Interviewer: The target is a cupin domain protein from Shuttleworthia, possibly a single domain of it: MMHGVDAGQVLQLAKLVSFKEGEVNFLKIVESDHMRFAILAFDKNSVLPEHPAPGDAMIFALEGQANLSYEGRDYVLKAGDQFKFDKGGKHLLSTGDSRFIMALVIEKE

The starting minibinder is: SRFEELLAERDVEALARALADGDVTEEEVVDYVLGLEKPEELQGSIPREDLRLIQAAIERAEELRQ

Modelled complex:
Amino acid sequence: MMHGVDAGQVLQLAKLVSFKEGEVNFLKIVESDHMRFAILAFDKNSVLPEHPAPGDAMIFALEGQANLSYEGRDYVLKAGDQFKFDKGGKHLLSTGDSRFIMALVIEKE
Amino acid sequence: SRFEELLAERDVEALARALADGDVTEEEVVDYVLGLEKPEELQGSIPREDLRLIQAAIERAEELRQ
Repeated sequence: MMHGVDAGQVLQLAKLVSFKEGEVNFLKIVESDHMRFAILAFDKNSVLPEHPAPGDAMIFALEGQANLSYEGRDYVLKAGDQFKFDKGGKHLLSTGDSRFIMALVIEKE
Repeated sequence: SRFEELLAERDVEALARALADGDVTEEEVVDYVLGLEKPEELQGSIPREDLRLIQAAIERAEELRQ
């Protein structure tokens, strides 16, 4: 079941979540045994600590800019970019002087 | 949980040692940073300072394992 969204309207995912000073703010649209679909808003100078992806995942950059380390290589994600992780892939996401909003879809077992 | 207790103590070295020793597992950290430990909480936020502390502990734990 999808939460936090109503059918029958045009949505902009980046508008479903707000920035929160000093925090990483999130909204889980789907959280099930098979799938996660969430929107995350990162304040400046934030980090999502390095961890292995819990499943096959796709990040959709919606607003701003972030740095991503994935399997030992560095990337910059800007609005409109996507990035695919394999299950178990180690990644670290961080922001510097830019805030950042992304959608995250994870396919679980 | 031991992870939450160590995080609340703000002691990077203690959390790092727990990670390196296996007293706190990688899965527990992933569950916290991805909000999986509380699946019923559909909205929430994580303080930037908690996330930075966790990252510092992960890096320190890697040093301890070498």

Designer: All structures and changes in binding here are computed, not measured.

Interviewer: What happens with L34F in the binder's helix 3 and L51R in helix 4?

Designer: The variant ranks far worse, with no reliable binding pose. Originally, L34 rests against the target's H51 and P54, and L51 against its V24, V47 and P49. Arginine's charge may suit that greasy patch poorly, but the two replacements aren't separated here.

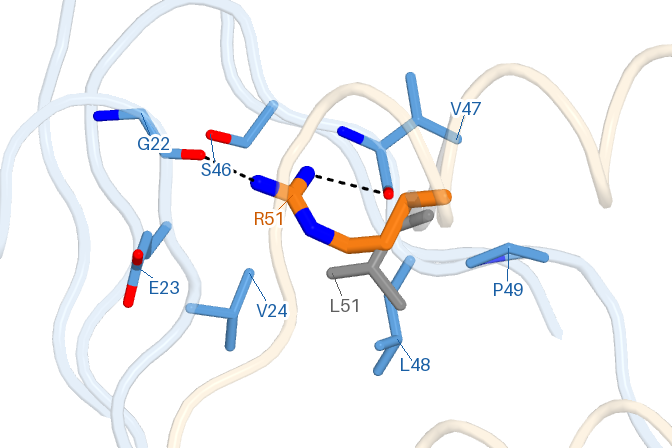
L51R beside target V24, V47 and P49, with the old side chain gray, the new one orange and target residues blue. Only one of the repeated predictions is pictured each time, with dashes for its possible hydrogen bonds; a bond that most other predictions lack is treated as absent in the text.

Interviewer: And the loop replacements G35Y and E41D?

Designer: Predicted affinity is about unchanged. Tyrosine reaches the target's F26 but gives up glycine's backbone hydrogen bond to K28, perhaps an even trade. D41 keeps its own backbone bond to K28.

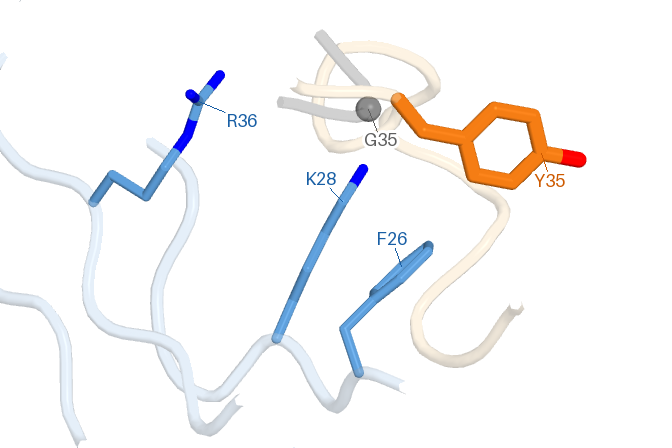
G35Y near target F26, K28 and R36.

Interviewer: What about L34F with P47S, in the binder's strand?

Designer: It ranks about level with the starting design. Phenylalanine meets the target's L40 and L48 in place of H51 and P54, and the backbone bond to R36 goes. Position 47 only grazes the target either way. Since L34F is tolerated here, L51R is the likelier cause of the earlier loss.

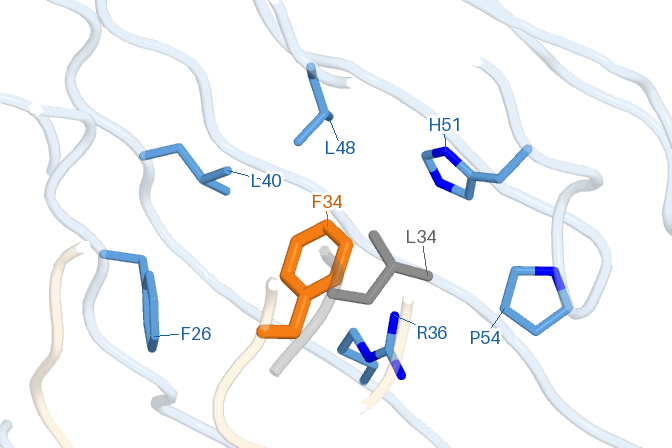
L34F among target L40, L48, H51 and P54.

Interviewer: How do L36F and L42I, both in the loop, fare?

Designer: The predicted effect is neutral. Phenylalanine extends leucine's contact with target R36 to K28 and E31, while I42 keeps the packing on H3 and backbone pairing with K28. Binder D31 gains a salt bridge to R36 as L34 loses its bond there, so the changes may cancel.

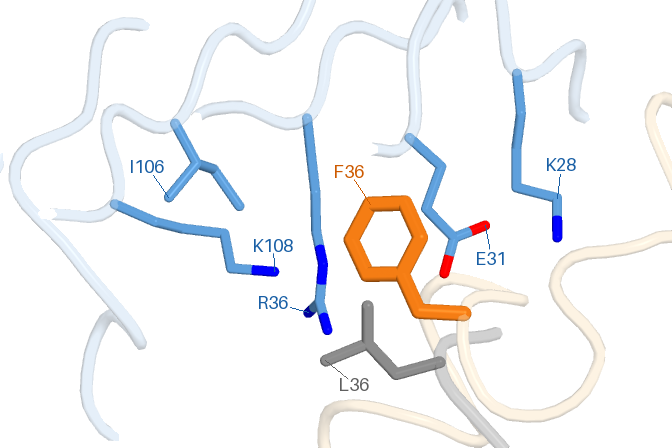
L36F near target K28, E31 and R36.

Interviewer: Suppose L42I comes with L36M instead.

Designer: That variant is predicted to bind more tightly and becomes the incumbent. Flexible methionine only brushes the target's R36 and K108, and I42 makes the same contacts as leucine. The contacts don't explain the gain, and neither replacement can take sole credit.

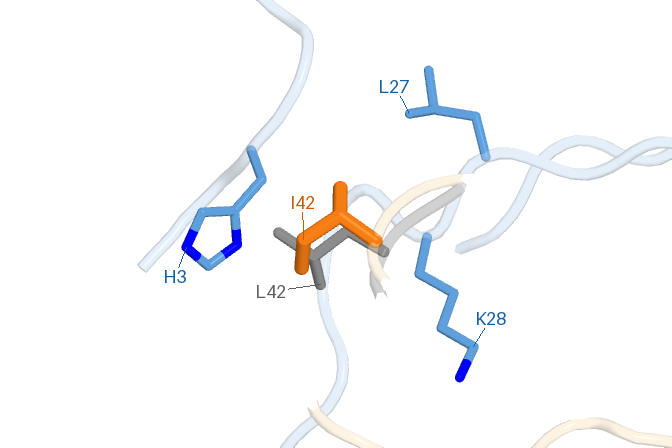
L42I beside target H3, L27 and K28.

Interviewer: What does V33I do in helix 3?

Designer: Predicted affinity increases, so it is carried forward. Valine touches the target's P49 and H51; isoleucine, one carbon larger, also reaches L48. Binder L34 picks up L48 too, and I46 picks up F26, although V30 leaves P52. Fuller hydrophobic packing is the likely reason.

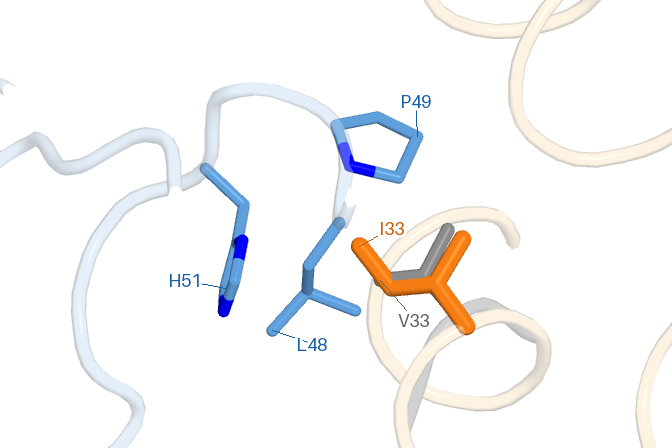
V33I against target L48, P49 and H51.

Interviewer: And M36P in the loop?

Designer: It brings a predicted loss. In the incumbent, methionine lies against target R36; proline instead makes a backbone bond to K28, while G35 switches its bond from K28 to R36. The L34 contact with L48 and the I46 contact with F26 disappear, suggesting that the rigid ring unsettles neighbouring packing.

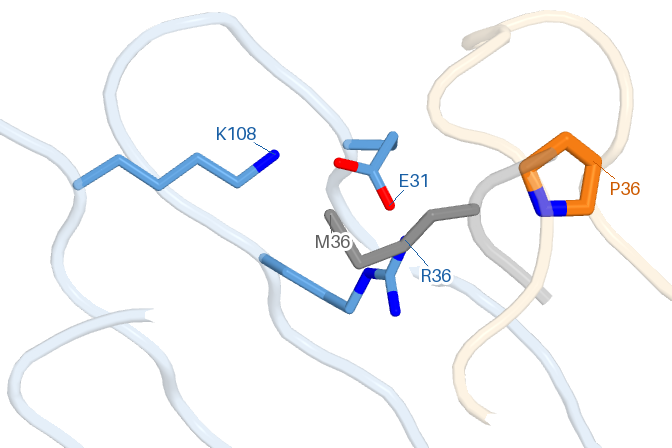
M36P near target E31, R36 and K108.

Interviewer: What about E26H in helix 3 with I42N in the loop?

Designer: Predicted affinity decreases sharply. Histidine stays on the target's P52, and asparagine keeps isoleucine's contacts while adding a hydrogen bond to H3. But binder L34 loses L48 and H51, and I46 loses F26. The new bond apparently can't offset that, and either replacement could be responsible.

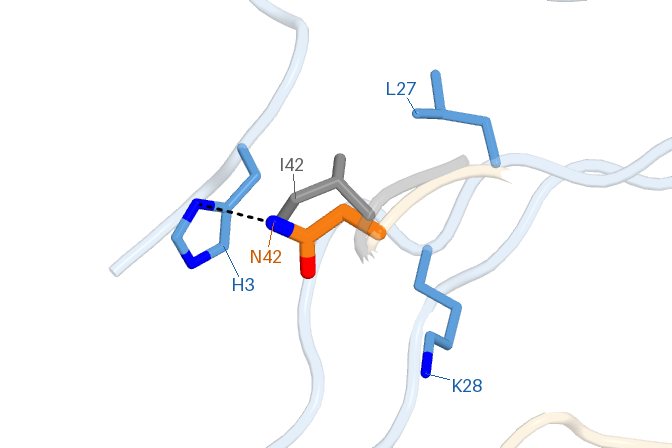
I42N beside target H3, L27 and K28.

Interviewer: Does D23E, in an earlier binder loop, matter?

Designer: The ranking hardly moves. The charge is conserved, and neither side chain makes lasting contact with the target.

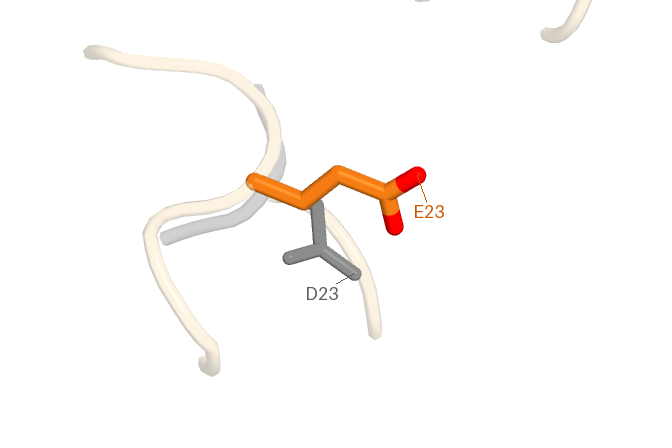
D23E, with no target residue close enough to draw.

Interviewer: How about V30N and I33Y, both in helix 3?

Designer: The variant is predicted to bind much more weakly. Asparagine still touches target H51, and tyrosine retains isoleucine's contacts while hydrogen-bonding to H51 and the P49 backbone. Yet binder L34 comes off L48 and P54. Added bulk or polarity may disrupt a surface better suited to compact hydrophobic residues.

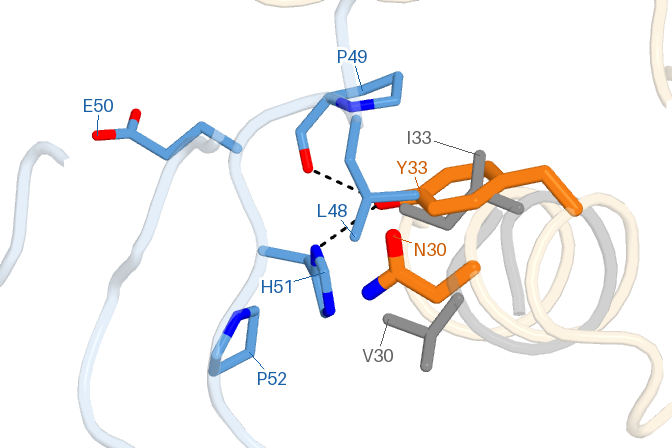
I33Y and V30N near target L48, P49, H51 and P52.

Interviewer: What happens with R48N in helix 4?

Designer: There is no clear predicted change. Arginine's salt bridge to target D43 and bond to the K44 backbone vanish. Asparagine hydrogen-bonds to S46, touches E23 and preserves the backbone pairing with G22, so the salt bridge looks dispensable.

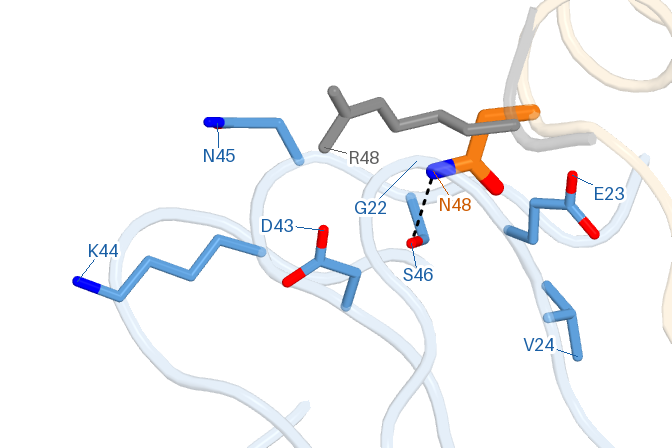
R48N near target G22, E23, D43 and S46.

Interviewer: And E4R in helix 1 with E49D in helix 4?

Designer: The predicted effect is positive, making this the incumbent. Neither position holds a steady target contact before or after, though binder R52 now packs against target V47. The cause is unclear and may be indirect.

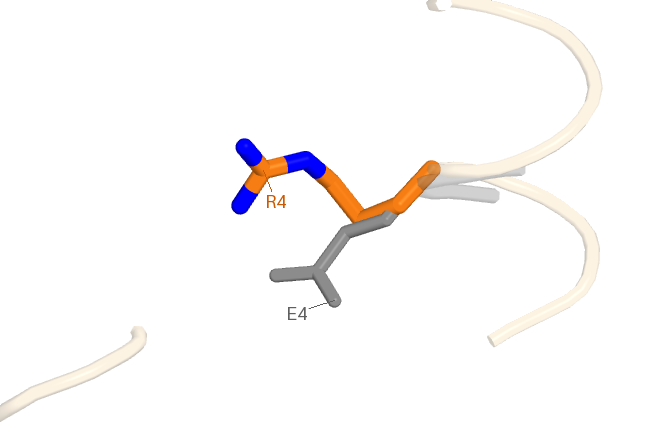
E4R, with no target residue near enough to show.

Interviewer: What comes of E26T in helix 3 and L51K in helix 4?

Designer: A large predicted loss, and the binder shifts position. Lysine abandons leucine's partners on the target, V24, V47 and P49, and hydrogen-bonds to S46 and the K44 backbone. Threonine sits by P49 and E50 rather than P52, and binder I33 loses P49 and H51. Vacating the hydrophobic patch plausibly contributes, though E26T may too.

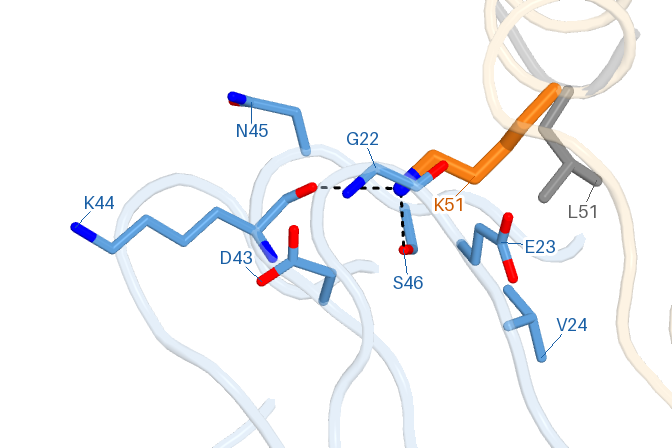
L51K near target G22, K44 and S46, with the old binder laid onto the new pose.

Interviewer: What about E37D in the loop after helix 3?

Designer: Predicted affinity stays about the same. The acid gets shorter, and neither version consistently touches the target.

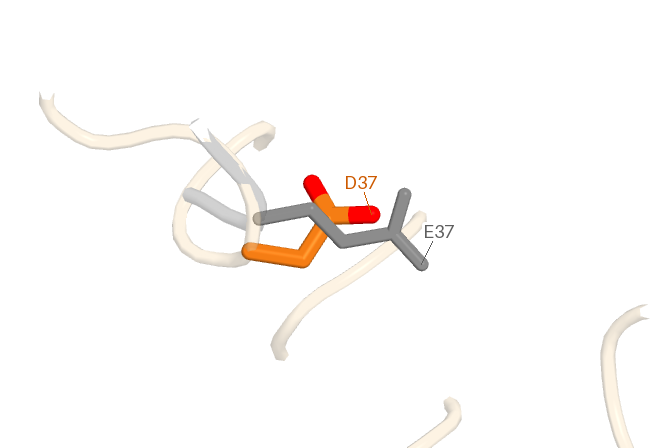
E37D, with no target residue within drawing range.

Interviewer: And the loop replacements D11S and T25P?

Designer: They rank about even with the incumbent. Removing a charge and stiffening a loop seem tolerable at these positions, which make no steady target contact.

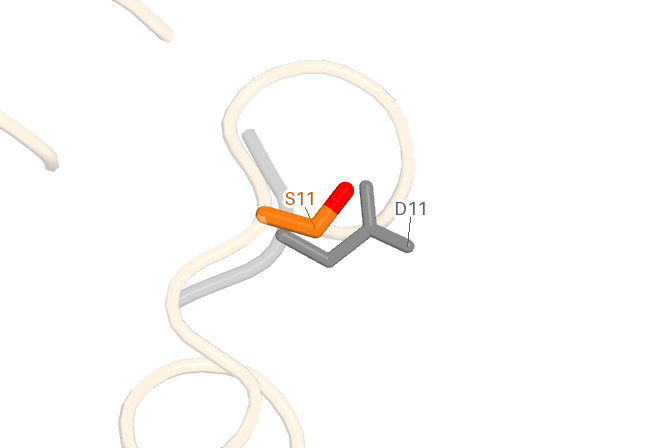
D11S, with no target residue close enough to appear.

Interviewer: What if D23E is paired with Y32F in helix 3?

Designer: The predicted effect is negligible. Position 32 loses a hydroxyl, but like position 23 it engages no target residue steadily in either form.

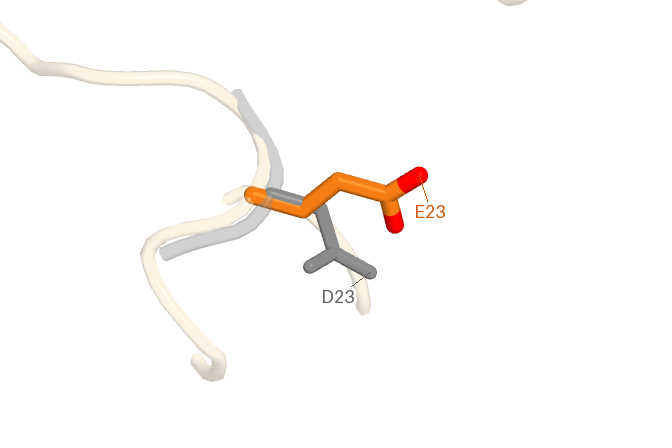
D23E, shown without target residues because none is close.

Interviewer: How do R48Q and L51A do in helix 4?

Designer: They rank far worse. Glutamine keeps the backbone pairing with target G22 but loses the D43 salt bridge. Alanine touches only P49, letting go of V24 and V47. Because R48N shed that salt bridge with little effect, the smaller side chain at 51 is the stronger suspect.

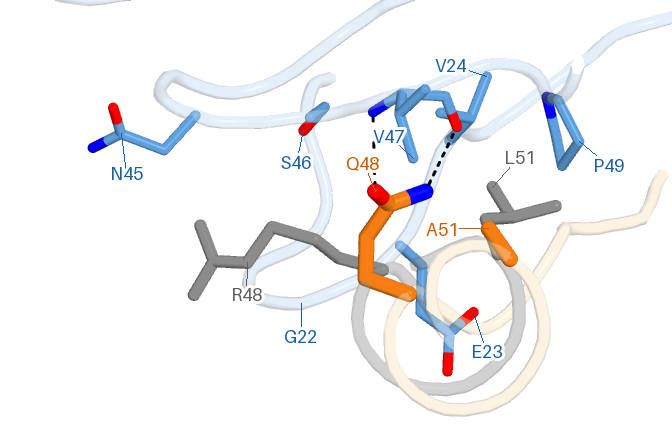
R48Q and L51A near target G22, V24, V47 and P49.

Interviewer: And P47W in the strand with I54A in helix 4?

Designer: The predicted effect is strongly negative. Tryptophan leans on target E23, which proline only skims, but alanine scarcely reaches P49, where isoleucine packs. Binder L34 also loses L48. Thinner cover on P49 could explain it, although tryptophan's bulk isn't ruled out.

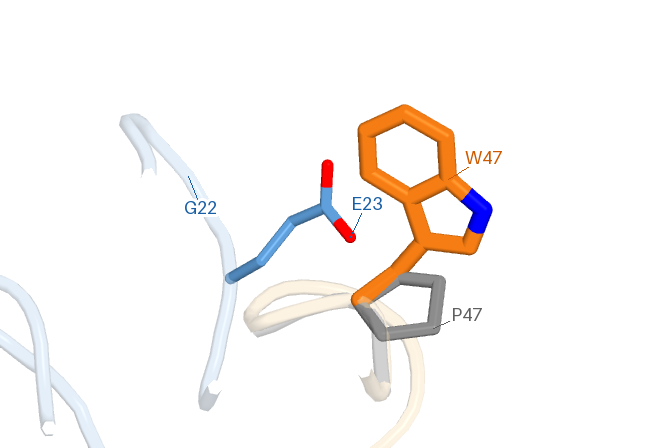
P47W beside target G22 and E23.

Interviewer: Which design comes out best overall?

Designer: The one carrying E4R, V33I, L36M, L42I and E49D. It ranks far better than the start, with a confidently predicted interface.

Its sequence is: SRFRELLAERDVEALARALADGDVTEEEVVDYILGMEKPEEIQGSIPRDDLRLIQAAIERAEELRQ

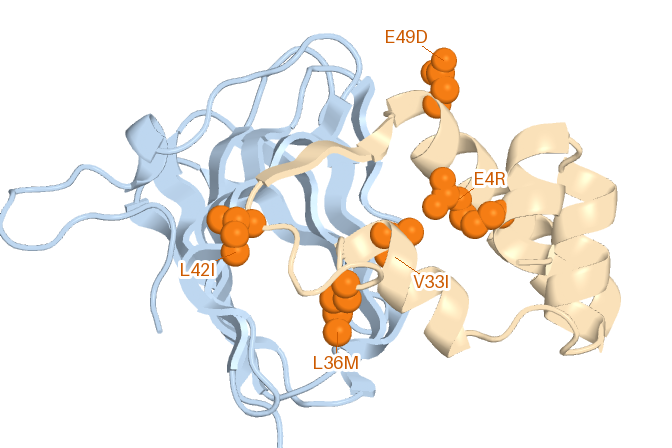
The final complex, with the target pale blue, the binder pale orange and side chains that differ from the start as orange spheres.

Interviewer: What does this target want from a binder?

Designer: The predictions favor backbone pairing alongside hydrophobic packing. Binder I42, G44, I46 and R48 pair with the backbone of target K28, F26, V24 and G22, while the small polar S45 hydrogen-bonds to K20 and E23.

Medium-sized aliphatic side chains suit the neighbouring surface. Binder L51 covers target V24, V47 and P49, supported by I54 and Q55. From helix 3, V30, I33 and L34 together cover L48, P49, H51 and P54, with isoleucine preferred to valine at 33. Position 48 accepts arginine or asparagine.

The predictions argue against proline at 36. They also caution against charge or alanine at 51, alanine at 54 and polar residues at 30, 33 or 42, though those replacements all come in pairs. Extra hydrogen bonds don't rescue predicted affinity when hydrophobic packing is lost.